# Nanobody variants against a CSD domain-containing protein

Target, a CSD domain-containing protein: MSTTTGTVKWFNDEKGFGFIAQENGGPDVFAHFRQITGDGFKTLTEGQRVEFTVTQGQKGPQAEDIRPL

Starting nanobody, numbered sequentially along the chain: QVQLVETGGGLVQPGGSLRLSCAASGFILSEHSMGWARQVPGKGLEWVSRIFTTGAPWYQDSVKGRFTISRDNAKSTVYLQMNSLKPEDTAVYYCAKRQEVRGIKGMLWGQGTQVTVSS

The predicted pose of the binder on its target:
């Protein structure tokens, strides 16, 4: 599975999830704090560029191995 | 005023346990995710654990399985139970939350509590 890039659309820091808009088009993908790589605060900021892998879950596309750029 | 106060640190032998407490005042604890960070001697600040408003916890890999974060919203207190302590866990531990002042995002920190793991 190749990685793709996108821009964080929104992220609720108190609940630990949000959505990423893919740069190459396609549907927005779900972003959960457990998928954010590294040992940081596990948060994302609106407008932040990220790299990730898209997988298909039962609730739609989601991001894995989210790496802030 | 919004305030975080850590207690429960101390000197403990390797393999021992400590329970840290973070008393929160001036805001509704249940509406905020909370975190623990530590300042390790010779290193910068690193995040240890976080608890989200959903109750979901996060732990850095080096403490997973040994540390447990929890909260008691009725007592406005966040806890960090630290078991199987190692010398590398020696640090000043800080309780923290995200806050925004005039549109600028930052962190609110407590004063810290020292944890020393040494034989």
């Amino acid at each position: 599975m190749s990685t793709t890039t996108g821009t964080v659309k929104w992220f609720n820091d108190e609940k630990g999830f949000g959505f990423i808009a893919q740069e190459n088009g396609g549907p927005d993908v779900f972003a959960h704090f457990r998928q954010i790589t590294g040992d940081g605060f596990k948060t994302l900021t609106e407008g932040q560029r990220v790299e990730f892998t898209v997988t298909q879950g039962q609730k739609g596309p989601q991001a894995e191995d989210i790496r802030p750029l | 005023q919004v305030q975080l106060v850590e207690t429960g640190g101390g000197l403990v032998q390797p393999g021992g346990s400590l329970r840290l407490s973070c008393a929160a005042s001036g805001f509704i604890l249940s509406e905020h995710s909370m975190g623990w960070a530590r300042q390790v001697p010779g290193k910068g600040l690193e995040w240890v654990s976080r608890i989200f408003t959903t109750g979901a916890p996060w732990y850095q890999d080096s403490v997973k399985g040994r540390f447990t974060i929890s909260r008691d919203n009725a007592k406005s207190t966040v806890y960090l139970q630290m078991n199987s302590l190692k010398p590398e866990d020696t640090a000043v531990y800080y309780c923290a939350k995200r806050q925004e002042v005039r549109g600028i995002k930052g962190m609110l920190w407590g004063q810290g509590t020292q944890v020393t793991v040494s034989s």

All structures and binding effects described here were computed, not measured.

## 1. S33→N + R50→K + T53→E

The S33→N + R50→K + T53→E variant showed far poorer predicted binding than the starting design, which remained the reference. Binder S33 and T53 had hydrogen-bonded to target E14, while binder R50 had formed a salt bridge with target D13. The variant could not be placed reliably. Lysine may not reproduce arginine's hydrogen bonds, and glutamate may repel this acidic loop.

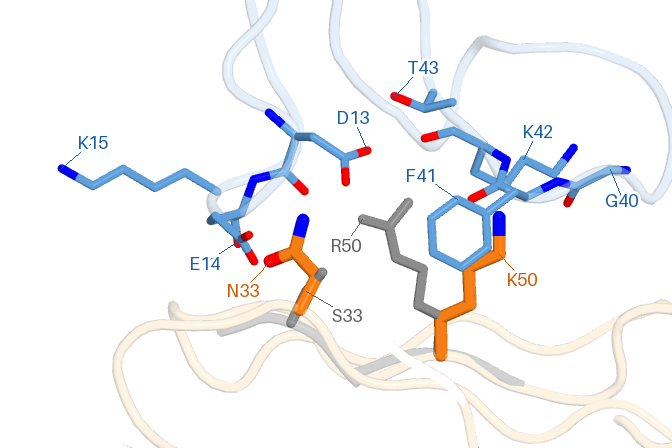
Binder R50→K + S33→N overlaid on the reference pose, with old side chains gray, new ones orange, and target residues including D13, E14 and F41 blue. The close-ups each come from a single predicted structure, whose polar contacts are dashed; the description keeps to bonds found in a majority of the models.

## 2. F52→S + M107→I

Prediction: F52→S + M107→I in the binder greatly weakened binding. In CDR2, binder F52 had rested against target E14, K15, G16 and F33; in CDR3, M107 had touched target F41. No dependable pose emerged, plausibly because serine could not fill the ring's space.

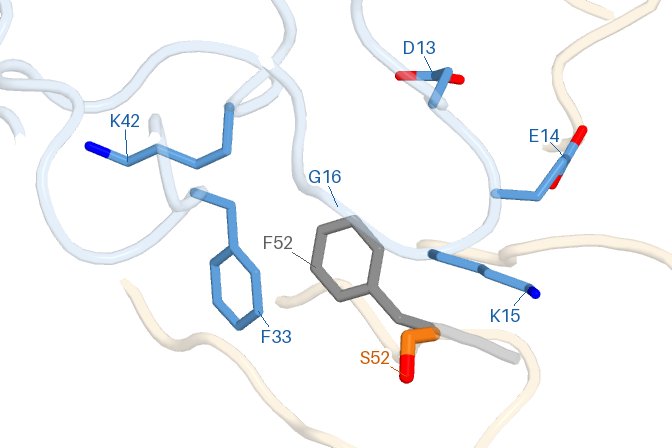
Binder F52→S overlaid on the reference pose, near target K15, G16 and F33.

## 3. S33→A + P57→L + R98→S

Given S33→A + P57→L + R98→S, the binder was expected to bind worse. The new contacts were uncertain, but alanine lacked the hydroxyl that had bonded to target E14, and serine lacked the charge that had paired binder R98 with target D13. Binder P57 had held target R34 through its backbone, which leucine could also do.

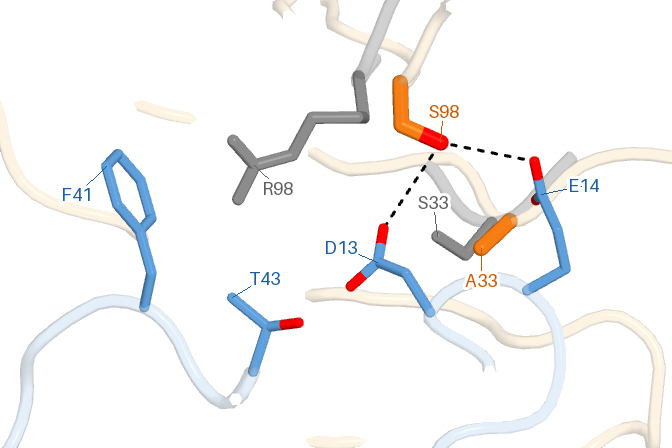
Binder S33→A + R98→S near target D13, E14 and F41.

## 4. S33→H + P57→G

S33→H + P57→G was flagged for a large predicted affinity loss. The binding geometry was unresolved. Histidine may have crowded target E14 where the small CDR1 serine had fitted, and glycine may have loosened the backbone that bonded to target R34.

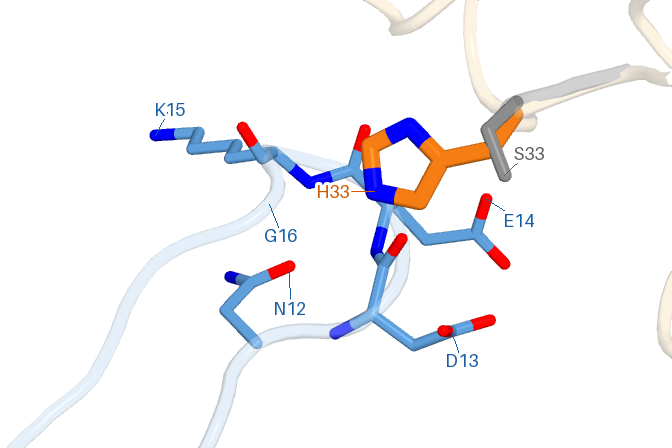
Binder S33→H overlaid on the reference pose, near target D13, E14 and K15.

## 5. S33→V + F52→G + T53→S

With S33→V + F52→G + T53→S in place, the binder fell far below the reference in predicted binding. All three original residues had touched target E14. No trustworthy pose resulted; removing the ring that also reached target F33 was a plausible contributor.

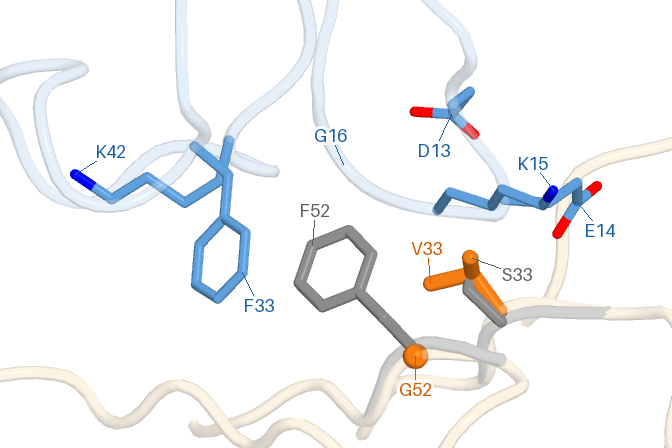
Binder F52→G + S33→V overlaid on the reference pose, near target E14, G16 and F33.

## 6. R98→S + M107→E

The R98→S + M107→E variant showed much poorer computed binding. Both CDR3 residues had leaned on target F41, and the arginine had paired with target D13. The new contacts could not be assigned, but losing a positive charge and adding a negative one probably suited this acidic and aromatic patch badly.

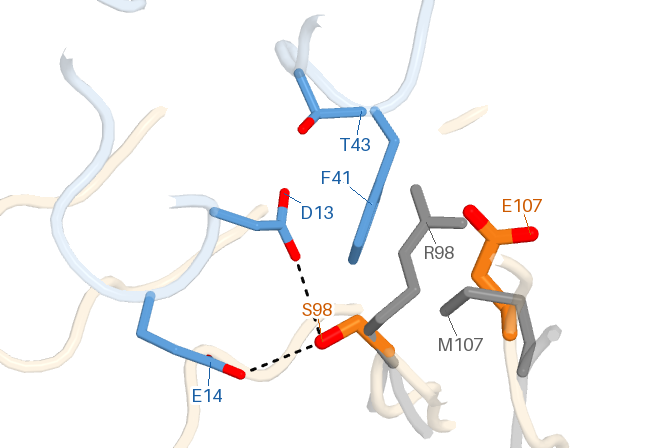
Binder R98→S + M107→E near target D13 and F41.

## 7. W58→F + M107→R

Prediction: W58→F + M107→R sharply weakened binding. Binder W58 had covered target F33, D39 and K42. The variant had no reliable placement. The smaller ring may have covered less, and arginine may have been a poor substitute for nonpolar methionine beside target F41.

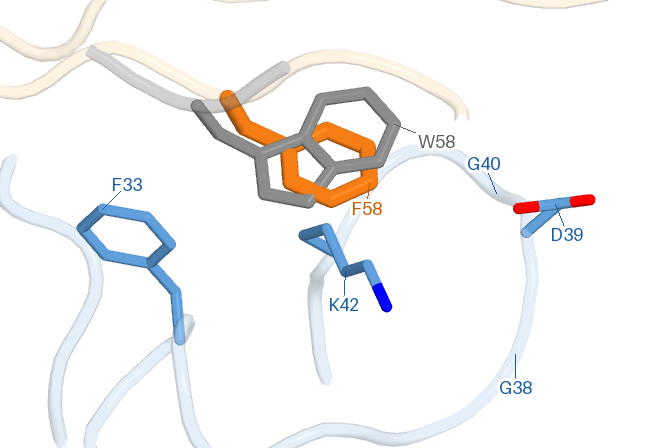
Binder W58→F near target F33, D39 and K42.

## 8. F52→L + P57→Q

Given F52→L + P57→Q, the binder was predicted to bind worse. Its pose was uncertain. Leucine may have preserved some of the ring's hydrophobic contact around target G16 and F33, consistent with a milder loss than in the serine and glycine variants, although the accompanying mutations differed.

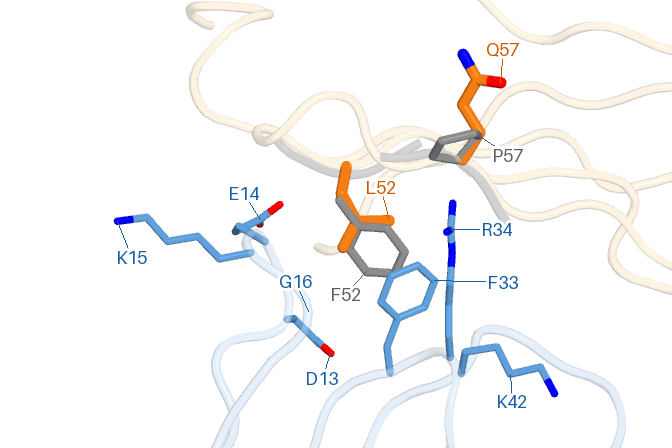
Binder F52→L + P57→Q near target G16, F33 and R34.

## 9. S33→A + F52→W + W58→Y

With S33→A + F52→W + W58→Y in place, the binder outperformed the reference in predicted binding and replaced it. Binder A33 gave up the side-chain hydrogen bond to target E14 but kept the backbone one. Binder W52 added a bond to the target D13 backbone and contact with target K42, while binder R50 lost its bond to that backbone and binder T54 left target K15.

Binder Y58 packed less widely than tryptophan but hydrogen-bonded to target D39 and the G40 backbone. Binder D61 also gained a backbone bond to target D39. This polar anchoring may have driven the gain, though no mutation was tested alone.

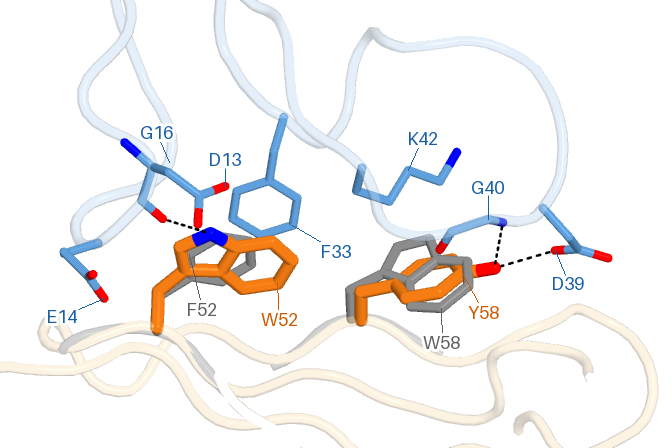
Binder F52→W + W58→Y near target D13, F33, D39 and G40.

## 10. R50→S + Y59→H

R50→S + Y59→H was flagged for a steep drop in computed affinity. Binder R50 had engaged target D13 by charge and target F41 by packing and a hydrogen bond, whereas binder Y59 had only grazed target D39. No clear pose emerged, but the missing arginine seemed the likelier cause.

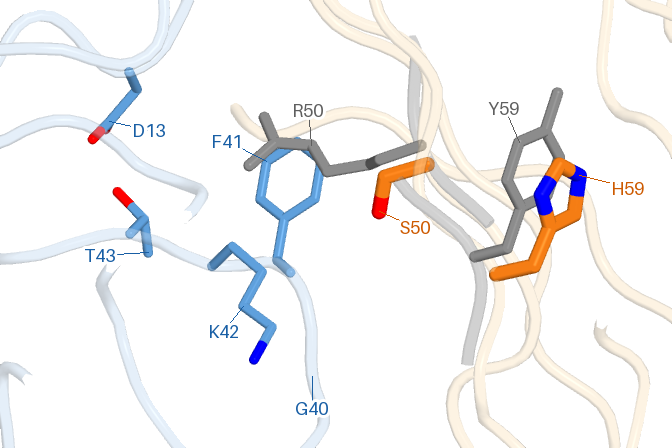
Binder R50→S + Y59→H near target D13, G40 and F41.

## 11. R50→V + Y58→L

The R50→V + Y58→L variant showed far poorer predicted binding. In a shifted pose, binder V50 touched target G40 and F41, and binder L58 touched target F33 and K42. Both positions lost their polar bonds, and binder Q60 and D61 left target D39. Hydrophobic contact alone apparently could not compensate.

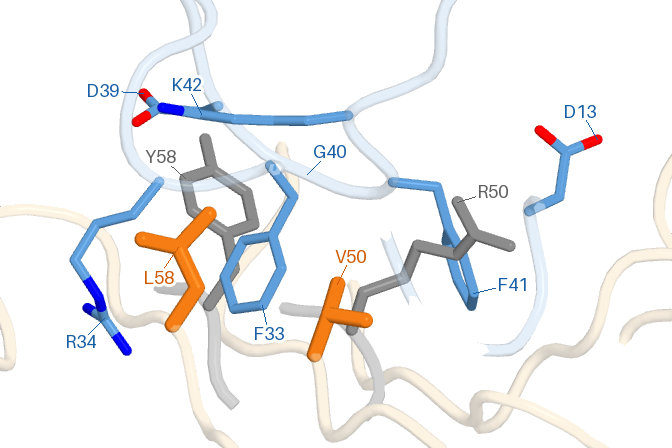
Binder Y58→L + R50→V near target D13, F33, D39 and F41.

## 12. A33→S + W52→Y + P57→K

Prediction: A33→S + W52→Y + P57→K greatly weakened binding. Binder S33 regained its side-chain bond to target E14, binder Y52 bonded to the target backbone at F41 and K42 instead of D13, and binder K57 kept the backbone bond to target R34. These contacts did not explain the drop. Binder Q60 and D61 lost their hold on target D39, which may have mattered, as might a positive charge near target R34.

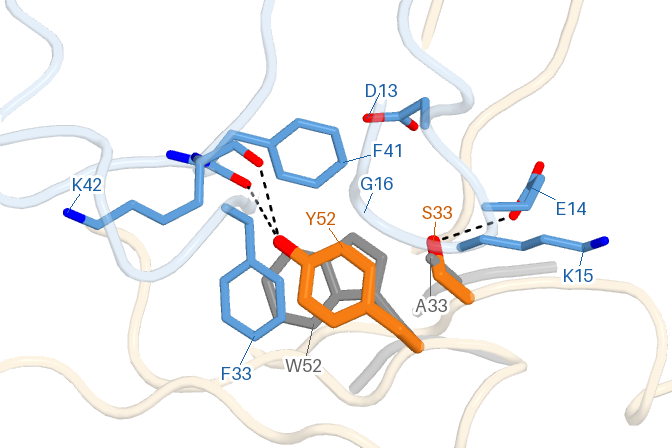
Binder W52→Y + A33→S near target E14, F33, F41 and K42.

## 13. W52→F + A56→D

Given W52→F + A56→D, the binder was expected to bind better, and it became the reference. Binder F52 lay against target D13 through G16 and F33, without tryptophan's hydrogen bond. Binder R50 traded its salt bridge with target D13 for a bond to that residue's backbone, and binder T54 returned to target K15. Binder D56 touched target F33 as alanine had. Its charge may have suited nearby target K15 and R34, although no salt bridge appeared and the mutations' effects could not be separated.

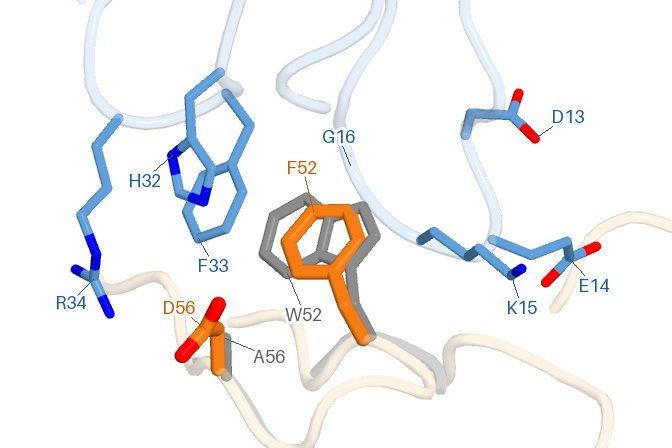
Binder W52→F + A56→D near target K15, F33 and R34.

## 14. D56→E + P57→L

D56→E + P57→L was flagged for a predicted affinity gain, and both mutations entered the reference. Binder E56 stayed against target F33 and added a hydrogen bond to target H32, plausibly through its longer reach. Binder L57 retained proline's backbone bond to target R34. The new bond offered an explanation, but leucine may also have contributed.

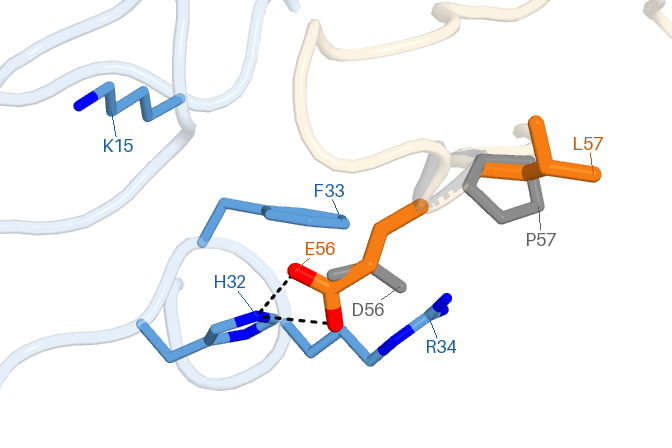
Binder D56→E + P57→L near target H32, F33 and R34.

## 15. A33→S + L57→A + Y58→W

With A33→S + L57→A + Y58→W in place, the binder was computed to trail the reference by a wide margin. Binder W58 still touched target F33 and K42 but lacked tyrosine's bonds to target D39 and G40. Binder Q60 and D61 also lost their grip on target D39. Those losses apparently outweighed the bonds regained between binder S33 and target E14, and between binder R50 and target D13 and K42.

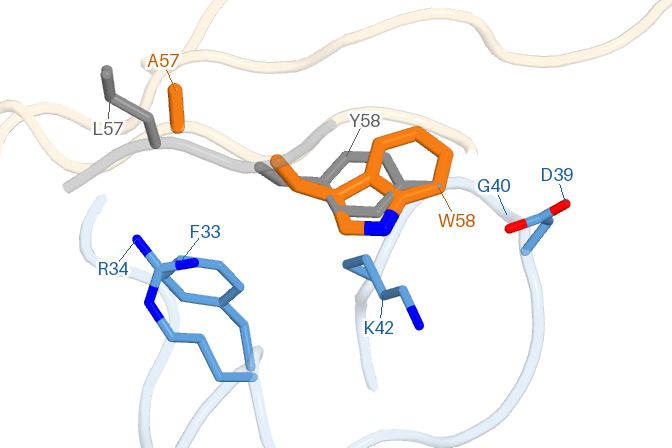
Binder Y58→W + L57→A near target R34, D39 and G40.

## 16. L57→I + R98→Y

The L57→I + R98→Y variant showed much poorer modelled binding. Binder Y98 touched target D13 without arginine's salt bridge or its contact with target F41. The pose moved: binder I57 and E56 disengaged from target H32 through R34, while the binder's own H32 met target E14. Either the lost charge or isoleucine's branching near the backbone could have prompted the shift.

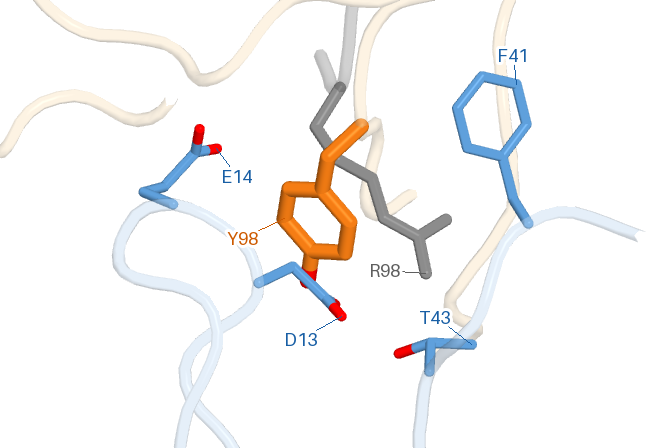
Binder R98→Y near target D13, E14 and F41.

## 17. R50→S + R98→E

Prediction: R50→S + R98→E severely weakened binding. Both arginines had engaged target D13 and F41. No reliable arrangement was found without them, and the new glutamate may have repelled target D13.

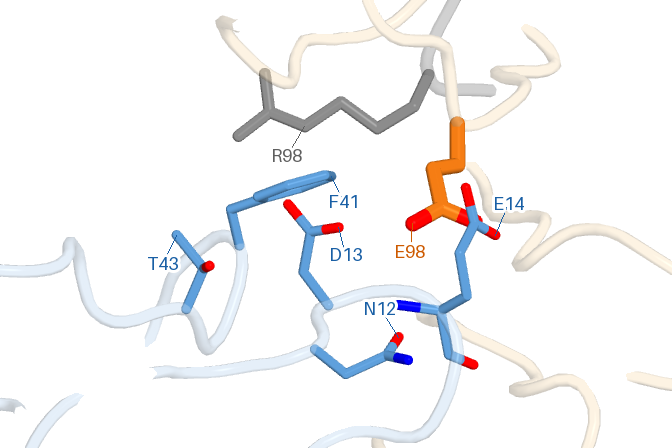
Binder R98→E overlaid on the reference pose, near target D13 and F41.

## 18. F52→V + T53→V

Given F52→V + T53→V, the binder was expected to bind far worse. The new contacts were unresolved. Valine was probably too short to span target K15, G16 and F33 from binder position 52, and at 53 it offered no hydroxyl to the target E14 backbone.

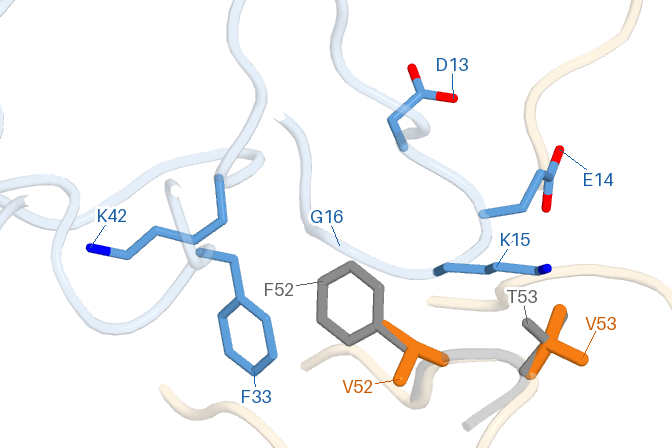
Binder F52→V + T53→V overlaid on the reference pose, near target E14, K15 and F33.

## 19. F52→N + T54→I

F52→N + T54→I was flagged for a large computed affinity loss. Both original residues had rested on target K15. The variant could not be positioned with confidence. Small, polar asparagine probably failed to replace the ring, and isoleucine's share remained unknown.

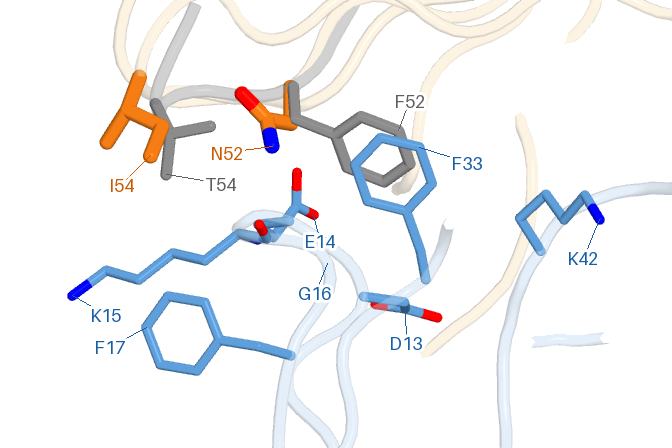
Binder F52→N + T54→I overlaid on the reference pose, near target K15, G16 and F33.

## Best design and what the predictions favor

Variant 14 was best overall, with far better predicted binding than the start and a confidently modelled interface. It carried S33→A + A56→E + P57→L + W58→Y.

Final nanobody: QVQLVETGGGLVQPGGSLRLSCAASGFILSEHAMGWARQVPGKGLEWVSRIFTTGELYYQDSVKGRFTISRDNAKSTVYLQMNSLKPEDTAVYYCAKRQEVRGIKGMLWGQGTQVTVSS

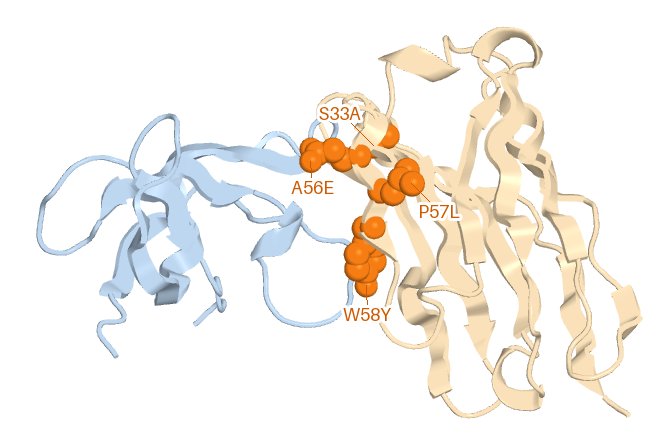
The final complex, with the target pale blue, the binder pale orange, and side chains that differ from the start as orange spheres.

The predictions favored an interface carried mainly by CDR2, with support from CDR3. Target D13 and F41 were best served by arginines at binder positions 50 and 98, which combine polar bonding with packing, alongside hydrophobic binder W47 and M107. The target surface at K15, G16 and F33 suited phenylalanine or tryptophan at binder position 52. Target E14 was held by small binder A33 and hydrogen-bonding T53.

The favored binder also had tyrosine at 58 to bond with target D39 and G40, and glutamate at 56 to reach target H32. Binder position 57, leucine in the best design, held target R34 through its backbone.

The predictions disfavored variants that replaced either arginine, removed the ring at binder position 52, gave up binder Y58, enlarged binder residue 33 or put a charge at binder position 107. Because every variant combined mutations, these preferences remain inferences.